Substitutions in a minibinder against a DUF4844 domain-containing protein

Target, a DUF4844 domain-containing protein from Caulobacteraceae (possibly one domain of it): MESYLIDPPADVIQRLDDLLATPKFAADGVLYSGIGDQVAREAAEAIVNAAIAKVRDIIGEPTNSTTVLEIFKAGLQRLDLMDTEDRERAACHIEEIMDCIGLESSQGLLNAFVYGFDVSDLAP

Starting minibinder, 76 residues: SLRKHQSLKLLLKFFFRDYMPDVSFEVSYSRDGGTETYEARLTFPESISPEEQERLRETARALMPAALAVEDARAQ

Co-folded model of the target and the binder:
């Protein structure tokens, strides 16, 4: 994993707070039907929200890319029993955190979580 | 299927975001007589050599069937 300092936008805290307030694993009205059981949906949502909160807690100081990726990895491990559709949605939520903080690359983490294979030797 | 189409788009999005952010792509899906076809069209900046373009096309070809096989296994 490559280590470098993240350069977040000036409004990073507001972006993370907006993301915390957004429902996770809800139906999107297109293809994703959502986690139907409300208790299960809220439990999965809490795992993503914990990752957002941990990132929020550290992003106000100089923050290493690998520290954030380890937070994501720990959160995704708690979601490891999800089927492919829900894993795809979880990865999209993680990507939204990346966008909030200006983290460009998951360094293969998202594909490995969703599809179960390491594509790093195909990278340039 | 529309689910497989979405899965291919996400796989290629995460891959290119991580490793080649300047490459863009479009995945099209069609169904004809029960036969489903998935095609990825890659767009390269001028700075990428024809040899590297072909290597990236080969990479996309390799990723697409592997992702579809995983989706089929997990759907069961």
């Amino acid at each position: 994993m490559e280590s470098y300092l993240i350069d977040p936008p000036a409004d990073v805290i507001q972006r993370l707070d907006d993301l915390l307030a957004t429902p996770k694993f809800a139906a999107d009205g297109v293809l994703y039907s959502g986690i139907g059981d409300q208790v299960a949906r809220e439990a999965a949502e809490a795992i993503v929200n914990a990752a957002i909160a941990k990132v929020r807690d550290i992003i106000g100081e100089p923050t290493n890319s690998t520290t954030v990726l380890e937070i994501f990895k720990a959160g995704l491990q708690r979601l490891d029993l999800m089927d492919t559709e829900d894993r795809e949605r979880a990865a999209c939520h993680i990507e939204e955190i990346m966008d909030c903080i200006g983290l460009e690359s998951s360094q293969g983490l998202l594909n490995a979580f969703v599809y179960g294979f390491d594509v790093s030797d195909l990278a340039p | 299927s529309l689910r497989k189409h979405q899965s291919l788009k996400l796989l290629l999005k995460f891959f290119f975001r991580d490793y080649m952010p300047d490459v863009s792509f479009e995945v099209s899906y069609s169904r004809d007589g029960g036969t489903e076809t998935y095609e990825a069209r890659l767009t390269f900046p001028e700075s990428i050599s024809p040899e590297e373009q072909e290597r990236l096309r080969e990479t996309a070809r390799a990723l697409m069937p592997a992702a579809l096989a995983v989706e089929d296994a997990r759907a069961q």

The target site combines acidic helical residues (E85, E88, E95, D99), a loop from L103 to G108, and a largely hydrophobic stretch from L109 to P124. The binder meets it mainly with two helices. Structures and binding outcomes here all come from prediction, with nothing measured. Each mutant is compared with the baseline, the best design so far, which is initially the starting sequence.

1. Problem: What does F14Y, in the binder's first helix, do? Solution: It is predicted to be strongly damaging. F14 nestles against target A91, E95, L110 and N111, whereas the mutant cannot be placed reliably on the target. Tyrosine adds only a hydroxyl, so this pocket may lack room or a partner for a polar tip.

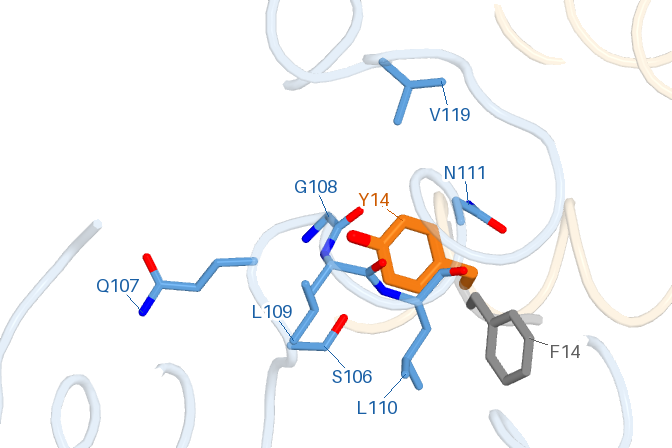
F14Y overlaid on the baseline pose, with the old side chain gray, the new one orange, and target residues including L110 and N111 blue. Only one of the repeated predictions is pictured each time, with dashes for its possible hydrogen bonds; the text counts only contacts that most of the models share.

2. Problem: How does the neighboring substitution K13M fare? Solution: The prediction is severe damage. K13 lies against target E95 and forms a salt bridge with it; with methionine, no trustworthy complex emerges. Methionine is similarly long but neutral, suggesting that the charge matters.

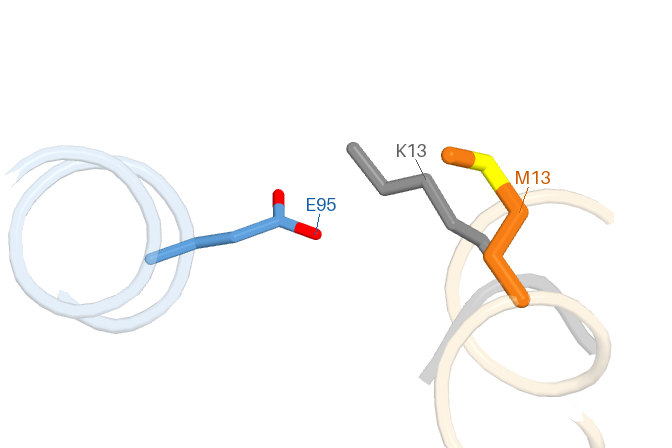
K13M overlaid on the baseline pose beside target E95.

3. Problem: What follows from R17M, a turn further along? Solution: It is predicted to be highly damaging. R17 forms salt bridges with target E95 and D99, rests against E95 and M98, and hydrogen-bonds to the backbone of L103 and E104. The mutant's placement is uncertain, plausibly because methionine can supply packing but none of these polar links.

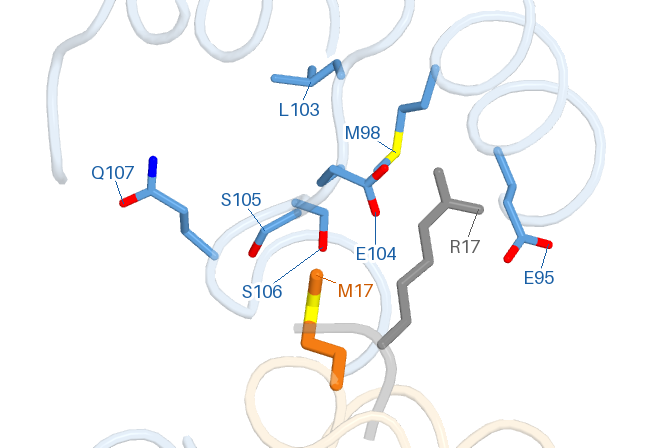
R17M on the baseline pose, with target E95, M98, L103 and E104.

4. Problem: What is the effect of Y19I, at the end of the first helix? Solution: Heavy damage is predicted. Y19 hydrogen-bonds to the backbone of target G108 and covers V119, A123 and P124, while I19 holds no lasting contact. Binder L11 gains a backbone hydrogen bond to target Y115, but binder F14, F15 and M20 lose target N111, L122 and P124, respectively. The shorter, branched side chain probably cannot span the gap.

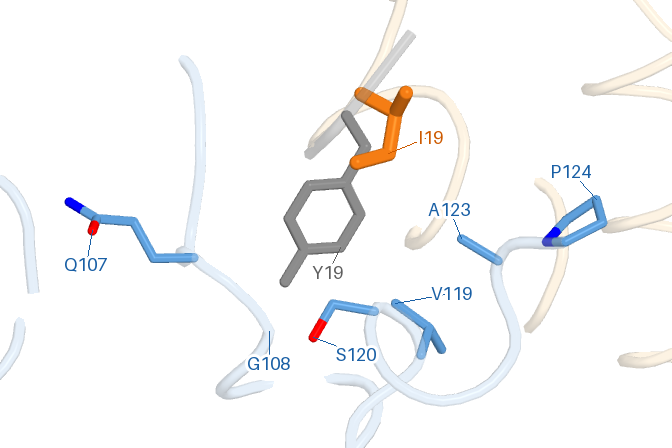
Y19I with target G108, V119, A123 and P124.

5. Problem: How does L11Q, midway along the first helix, compare? Solution: It is predicted to be tolerated, about level with the baseline, and is not carried forward. Q11 keeps leucine's backbone hydrogen bond to target N111 and its contact with Y115, but loses F117. Binder F14 and V70 also part from target N111 and Y115, respectively. Glutamine's methylene groups may replace enough of leucine's surface.

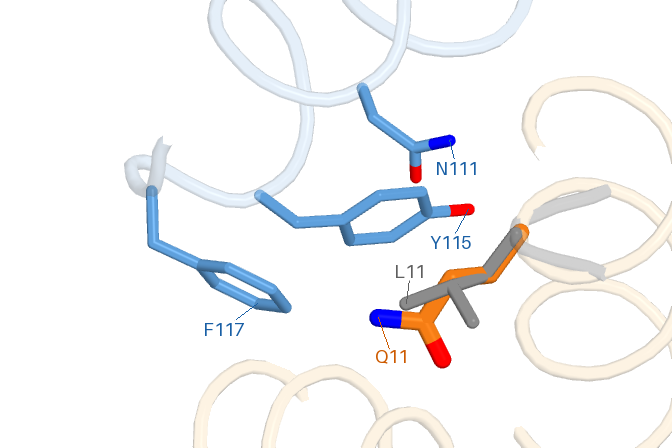
L11Q with target N111, Y115 and F117.

6. Problem: What happens with R17N? Solution: This mutant is predicted to be severely damaging, and its binding arrangement is unresolved. Asparagine can donate hydrogen bonds, but it is neutral and probably too short to link target E95 and D99 with the loop as arginine does.

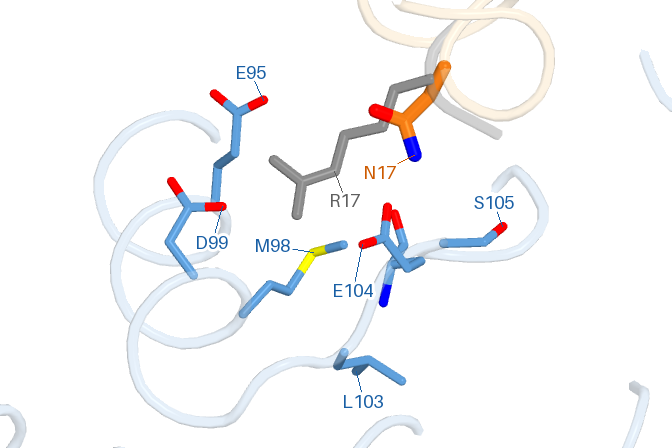
R17N on the baseline pose, with target E95, D99, L103 and E104.

7. Problem: What does Y19F do? Solution: It is predicted to be very damaging, leaving no dependable model of the complex. The ring remains, so the likely cause is removal of the hydroxyl that bonds to the backbone of target G108.

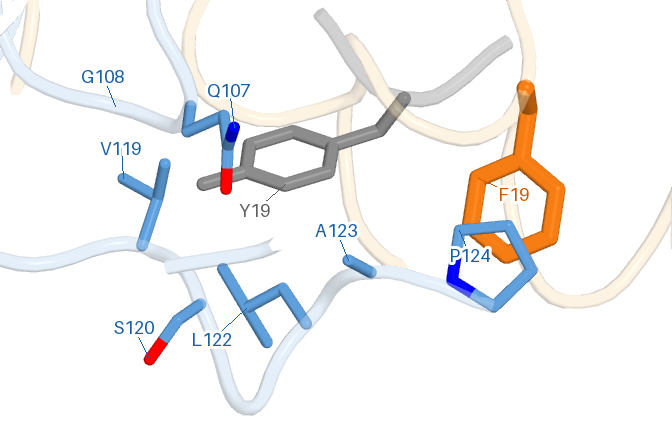
Y19F on the baseline pose, with target G108, V119 and A123.

8. Problem: How does K13S fare? Solution: Major damage is predicted, and the binder's position becomes doubtful. Serine lacks lysine's reach and its positive charge for target E95. Losing that salt bridge would explain both this result and K13M.

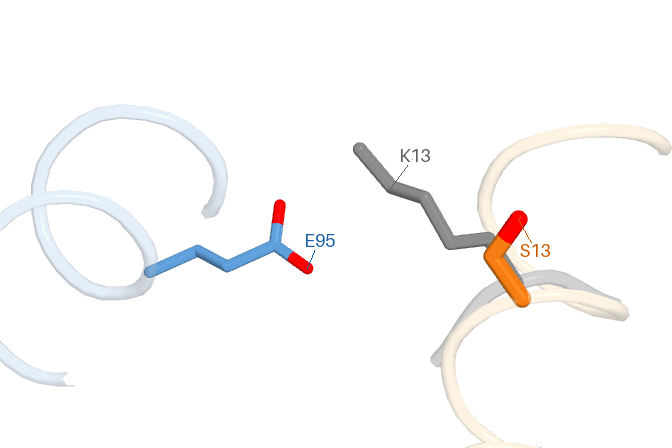
K13S on the baseline pose beside target E95.

9. Problem: What comes of M20Q, in the loop after the first helix? Solution: It is predicted to be strongly damaging. M20 leans on target P124, while the mutant yields no credible interface. A polar amide may suit the proline ring poorly, though that contact hardly explains so large an effect.

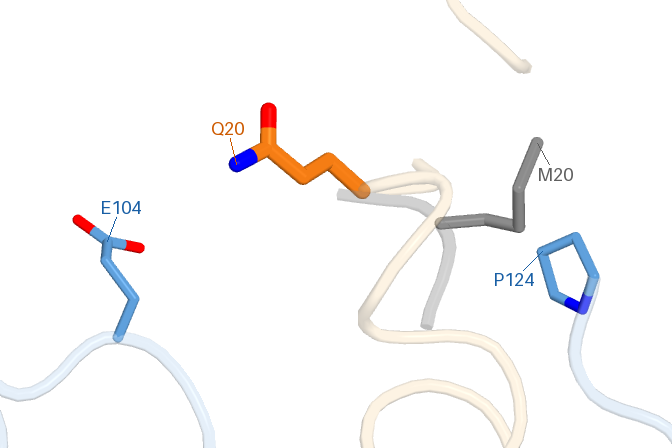
M20Q on the baseline pose, with target E104 and P124.

10. Problem: How does Y19E compare with the baseline? Solution: The prediction is severe damage. E19 keeps none of tyrosine's contacts, and the binder shifts. Binder D18 loses its backbone hydrogen bond to target S105, and binder F15 and M20 separate from target L122 and P124. A carboxylate seems a poor match for a nonpolar patch, and it cannot donate tyrosine's hydrogen bond.

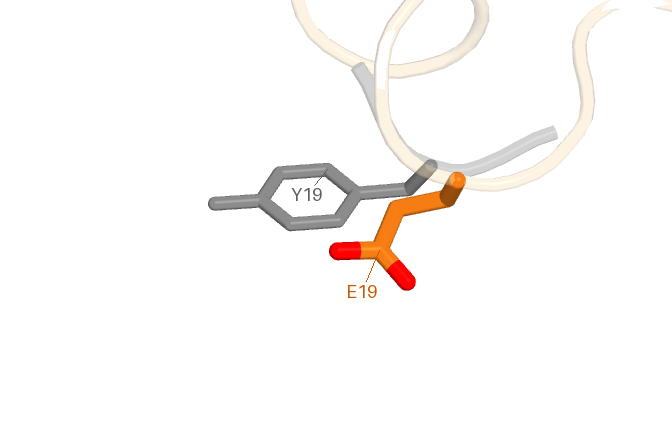
Y19E with the old binder overlaid on the new pose and no target residue close enough to draw.

11. Problem: What is the effect of R17K? Solution: It is predicted to be highly damaging, with no reliable bound arrangement. Lysine preserves the charge, so charge alone appears insufficient. Arginine's broad guanidinium group can probably engage target E95, D99 and the loop backbone together in a way a single amino group cannot.

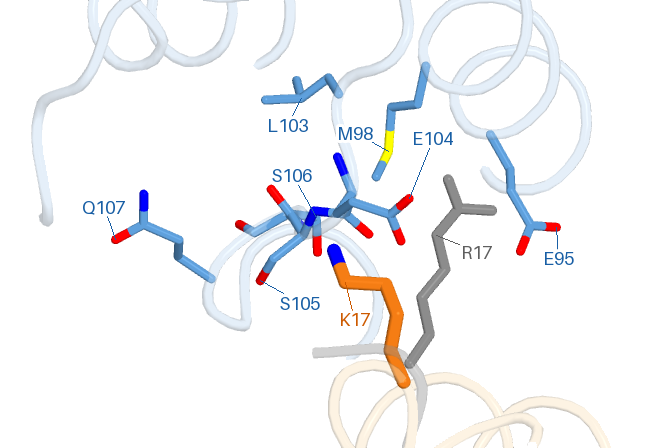
R17K on the baseline pose, with target E95, M98, L103 and E104.

12. Problem: What does R17V do? Solution: Heavy damage is predicted, and the model cannot settle where the binder sits. Valine is short, nonpolar and less suited to helices, so it presumably forfeits arginine's salt bridges and hydrogen bonds.

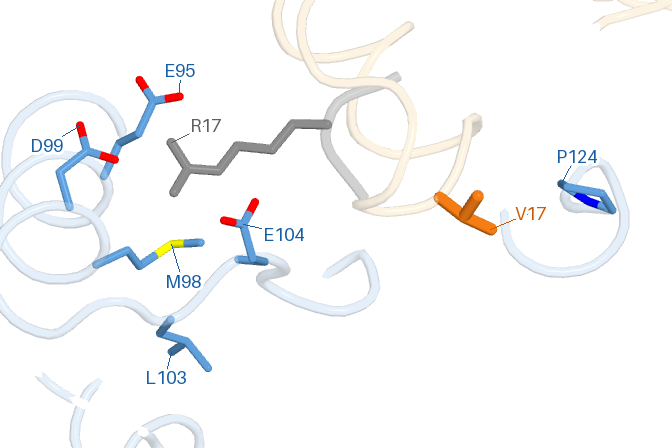
R17V on the baseline pose, with target E95, M98 and D99.

13. Problem: How does R17F fare? Solution: It too is predicted to be strongly damaging, and the complex is uncertain. A phenyl ring might lie against target M98, but bulk apparently cannot replace arginine's polar network.

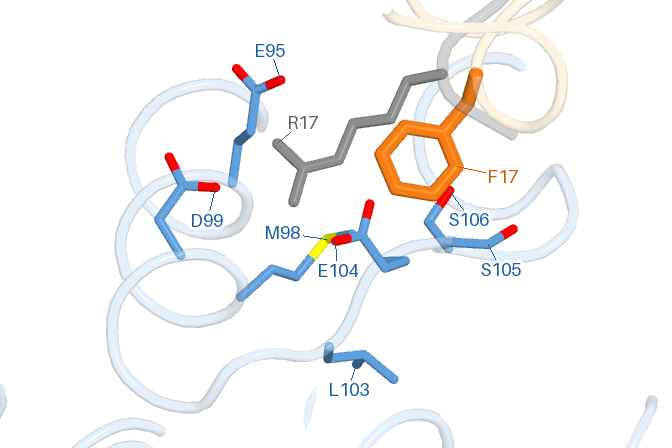
R17F on the baseline pose, with target E95, M98, D99 and E104.

14. Problem: What follows from S7L, early in the first helix? Solution: The substitution is predicted to be very damaging. S7 hydrogen-bonds to target E88 and sits against Y115, to which its backbone also bonds. The mutant finds no convincing fit, perhaps because leucine removes the hydroxyl and crowds a tight spot.

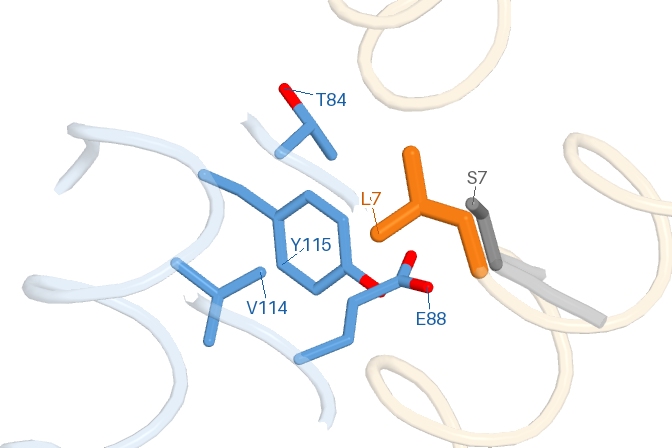
S7L on the baseline pose, with target T84, E88, V114 and Y115.

15. Problem: What does E71L, in the second helix, do? Solution: It is predicted to be advantageous and becomes the baseline. E71 puts a negative charge near target E88, whereas L71 rests against target Y115. Binder V70 and R74 gain contact with target F117 and Y115, respectively, although binder L10 loses target C92 and binder R55 and T59 lose target L122. Both relief of repulsion and new hydrophobic contact may contribute.

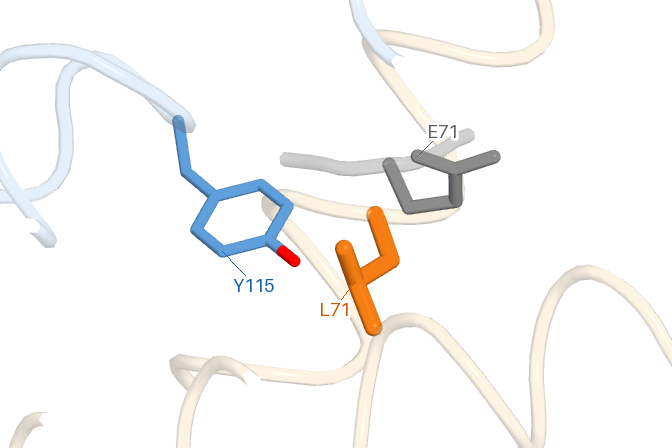
E71L beside target Y115, with the old binder overlaid on the new pose.

16. Problem: How does F14Y fare with E71L in place? Solution: Severe damage is again predicted, with no dependable placement of the binder. The change in the second helix apparently does nothing to accommodate a hydroxyl near target L110 and N111.

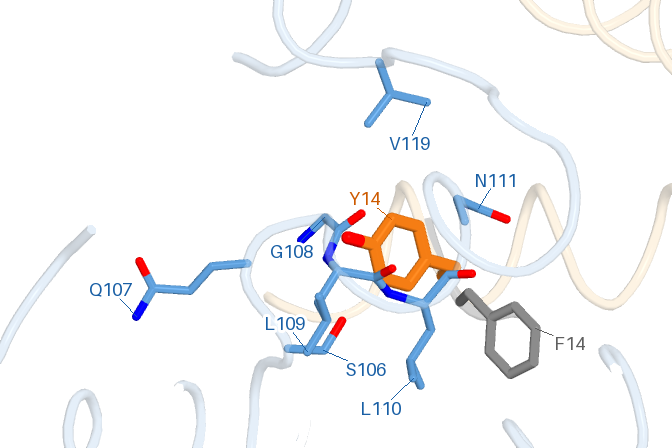
F14Y on the baseline pose, with target G108, L110 and N111.

17. Problem: What does S7N do to this baseline? Solution: It is predicted to be damaging and is not kept. N7 retains serine's packing and backbone hydrogen bond with target Y115 but loses the bond to E88, while binder Y19 gains contact with target Q107. Together with S7L, this suggests that a small hydroxyl is better placed to meet target E88.

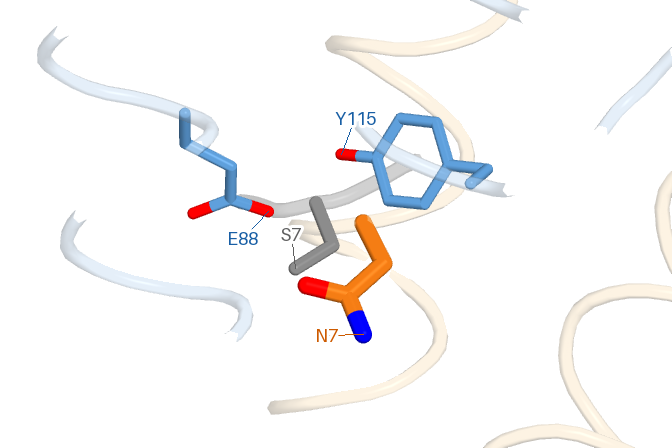
S7N with target E88 and Y115.

18. Problem: What is the effect of P65A, in the second helix? Solution: It is predicted to be advantageous and joins E71L in the baseline. Neither proline nor alanine here touches the target consistently. Binder L10, R17 and Y19 gain packing with target C92, E95 and Q107, respectively, while binder D18, L63 and R74 lose it with target Q107, F117 and Y115. These exchanges do not clearly explain the gain. Alanine restores a backbone NH and may give a more regular helix.

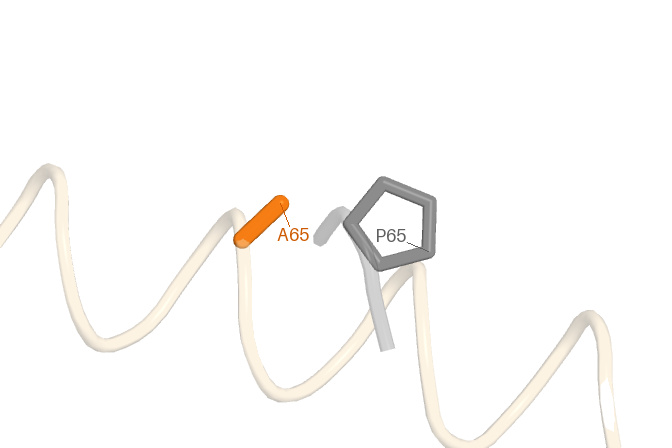
P65A, with no target residue close enough to draw.

The best design overall is P65A/E71L: SLRKHQSLKLLLKFFFRDYMPDVSFEVSYSRDGGTETYEARLTFPESISPEEQERLRETARALMAAALAVLDARAQ

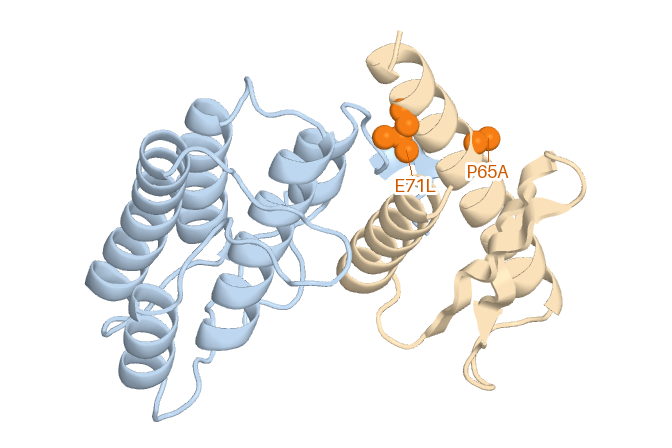
The final complex, with the target pale blue, the binder pale orange, and the P65A/E71L side chains as orange spheres.

Together these substitutions are predicted to be strongly advantageous over the start, and the interface is modelled with confidence. In this final model, binder L71 lies against target T84, and binder R3 forms salt bridges with target E85 and E88.

The predictions favor a binder whose first helix carries the interface with specific side chains: serine at 7 for target E88, positively charged lysine at 13 for target E95, and phenylalanine at 14 against target A91 and L110. They also favor arginine at 17 to link the target's acids with its loop, tyrosine with its hydroxyl at 19 for target G108, and methionine just beyond the helix at 20. Binder position 11 accepts leucine or glutamine. In the second helix, they favor alanine at 65 and leucine at 71, alongside a nonpolar face covering target Y115, F117, V119 and L122.

The predicted liabilities in the binder are larger side chains at 7, neutral ones at 13, a hydroxyl at 14, glutamine at 20, proline at 65, an acid at 71 near target E88, and even conservative replacements of R17 or Y19.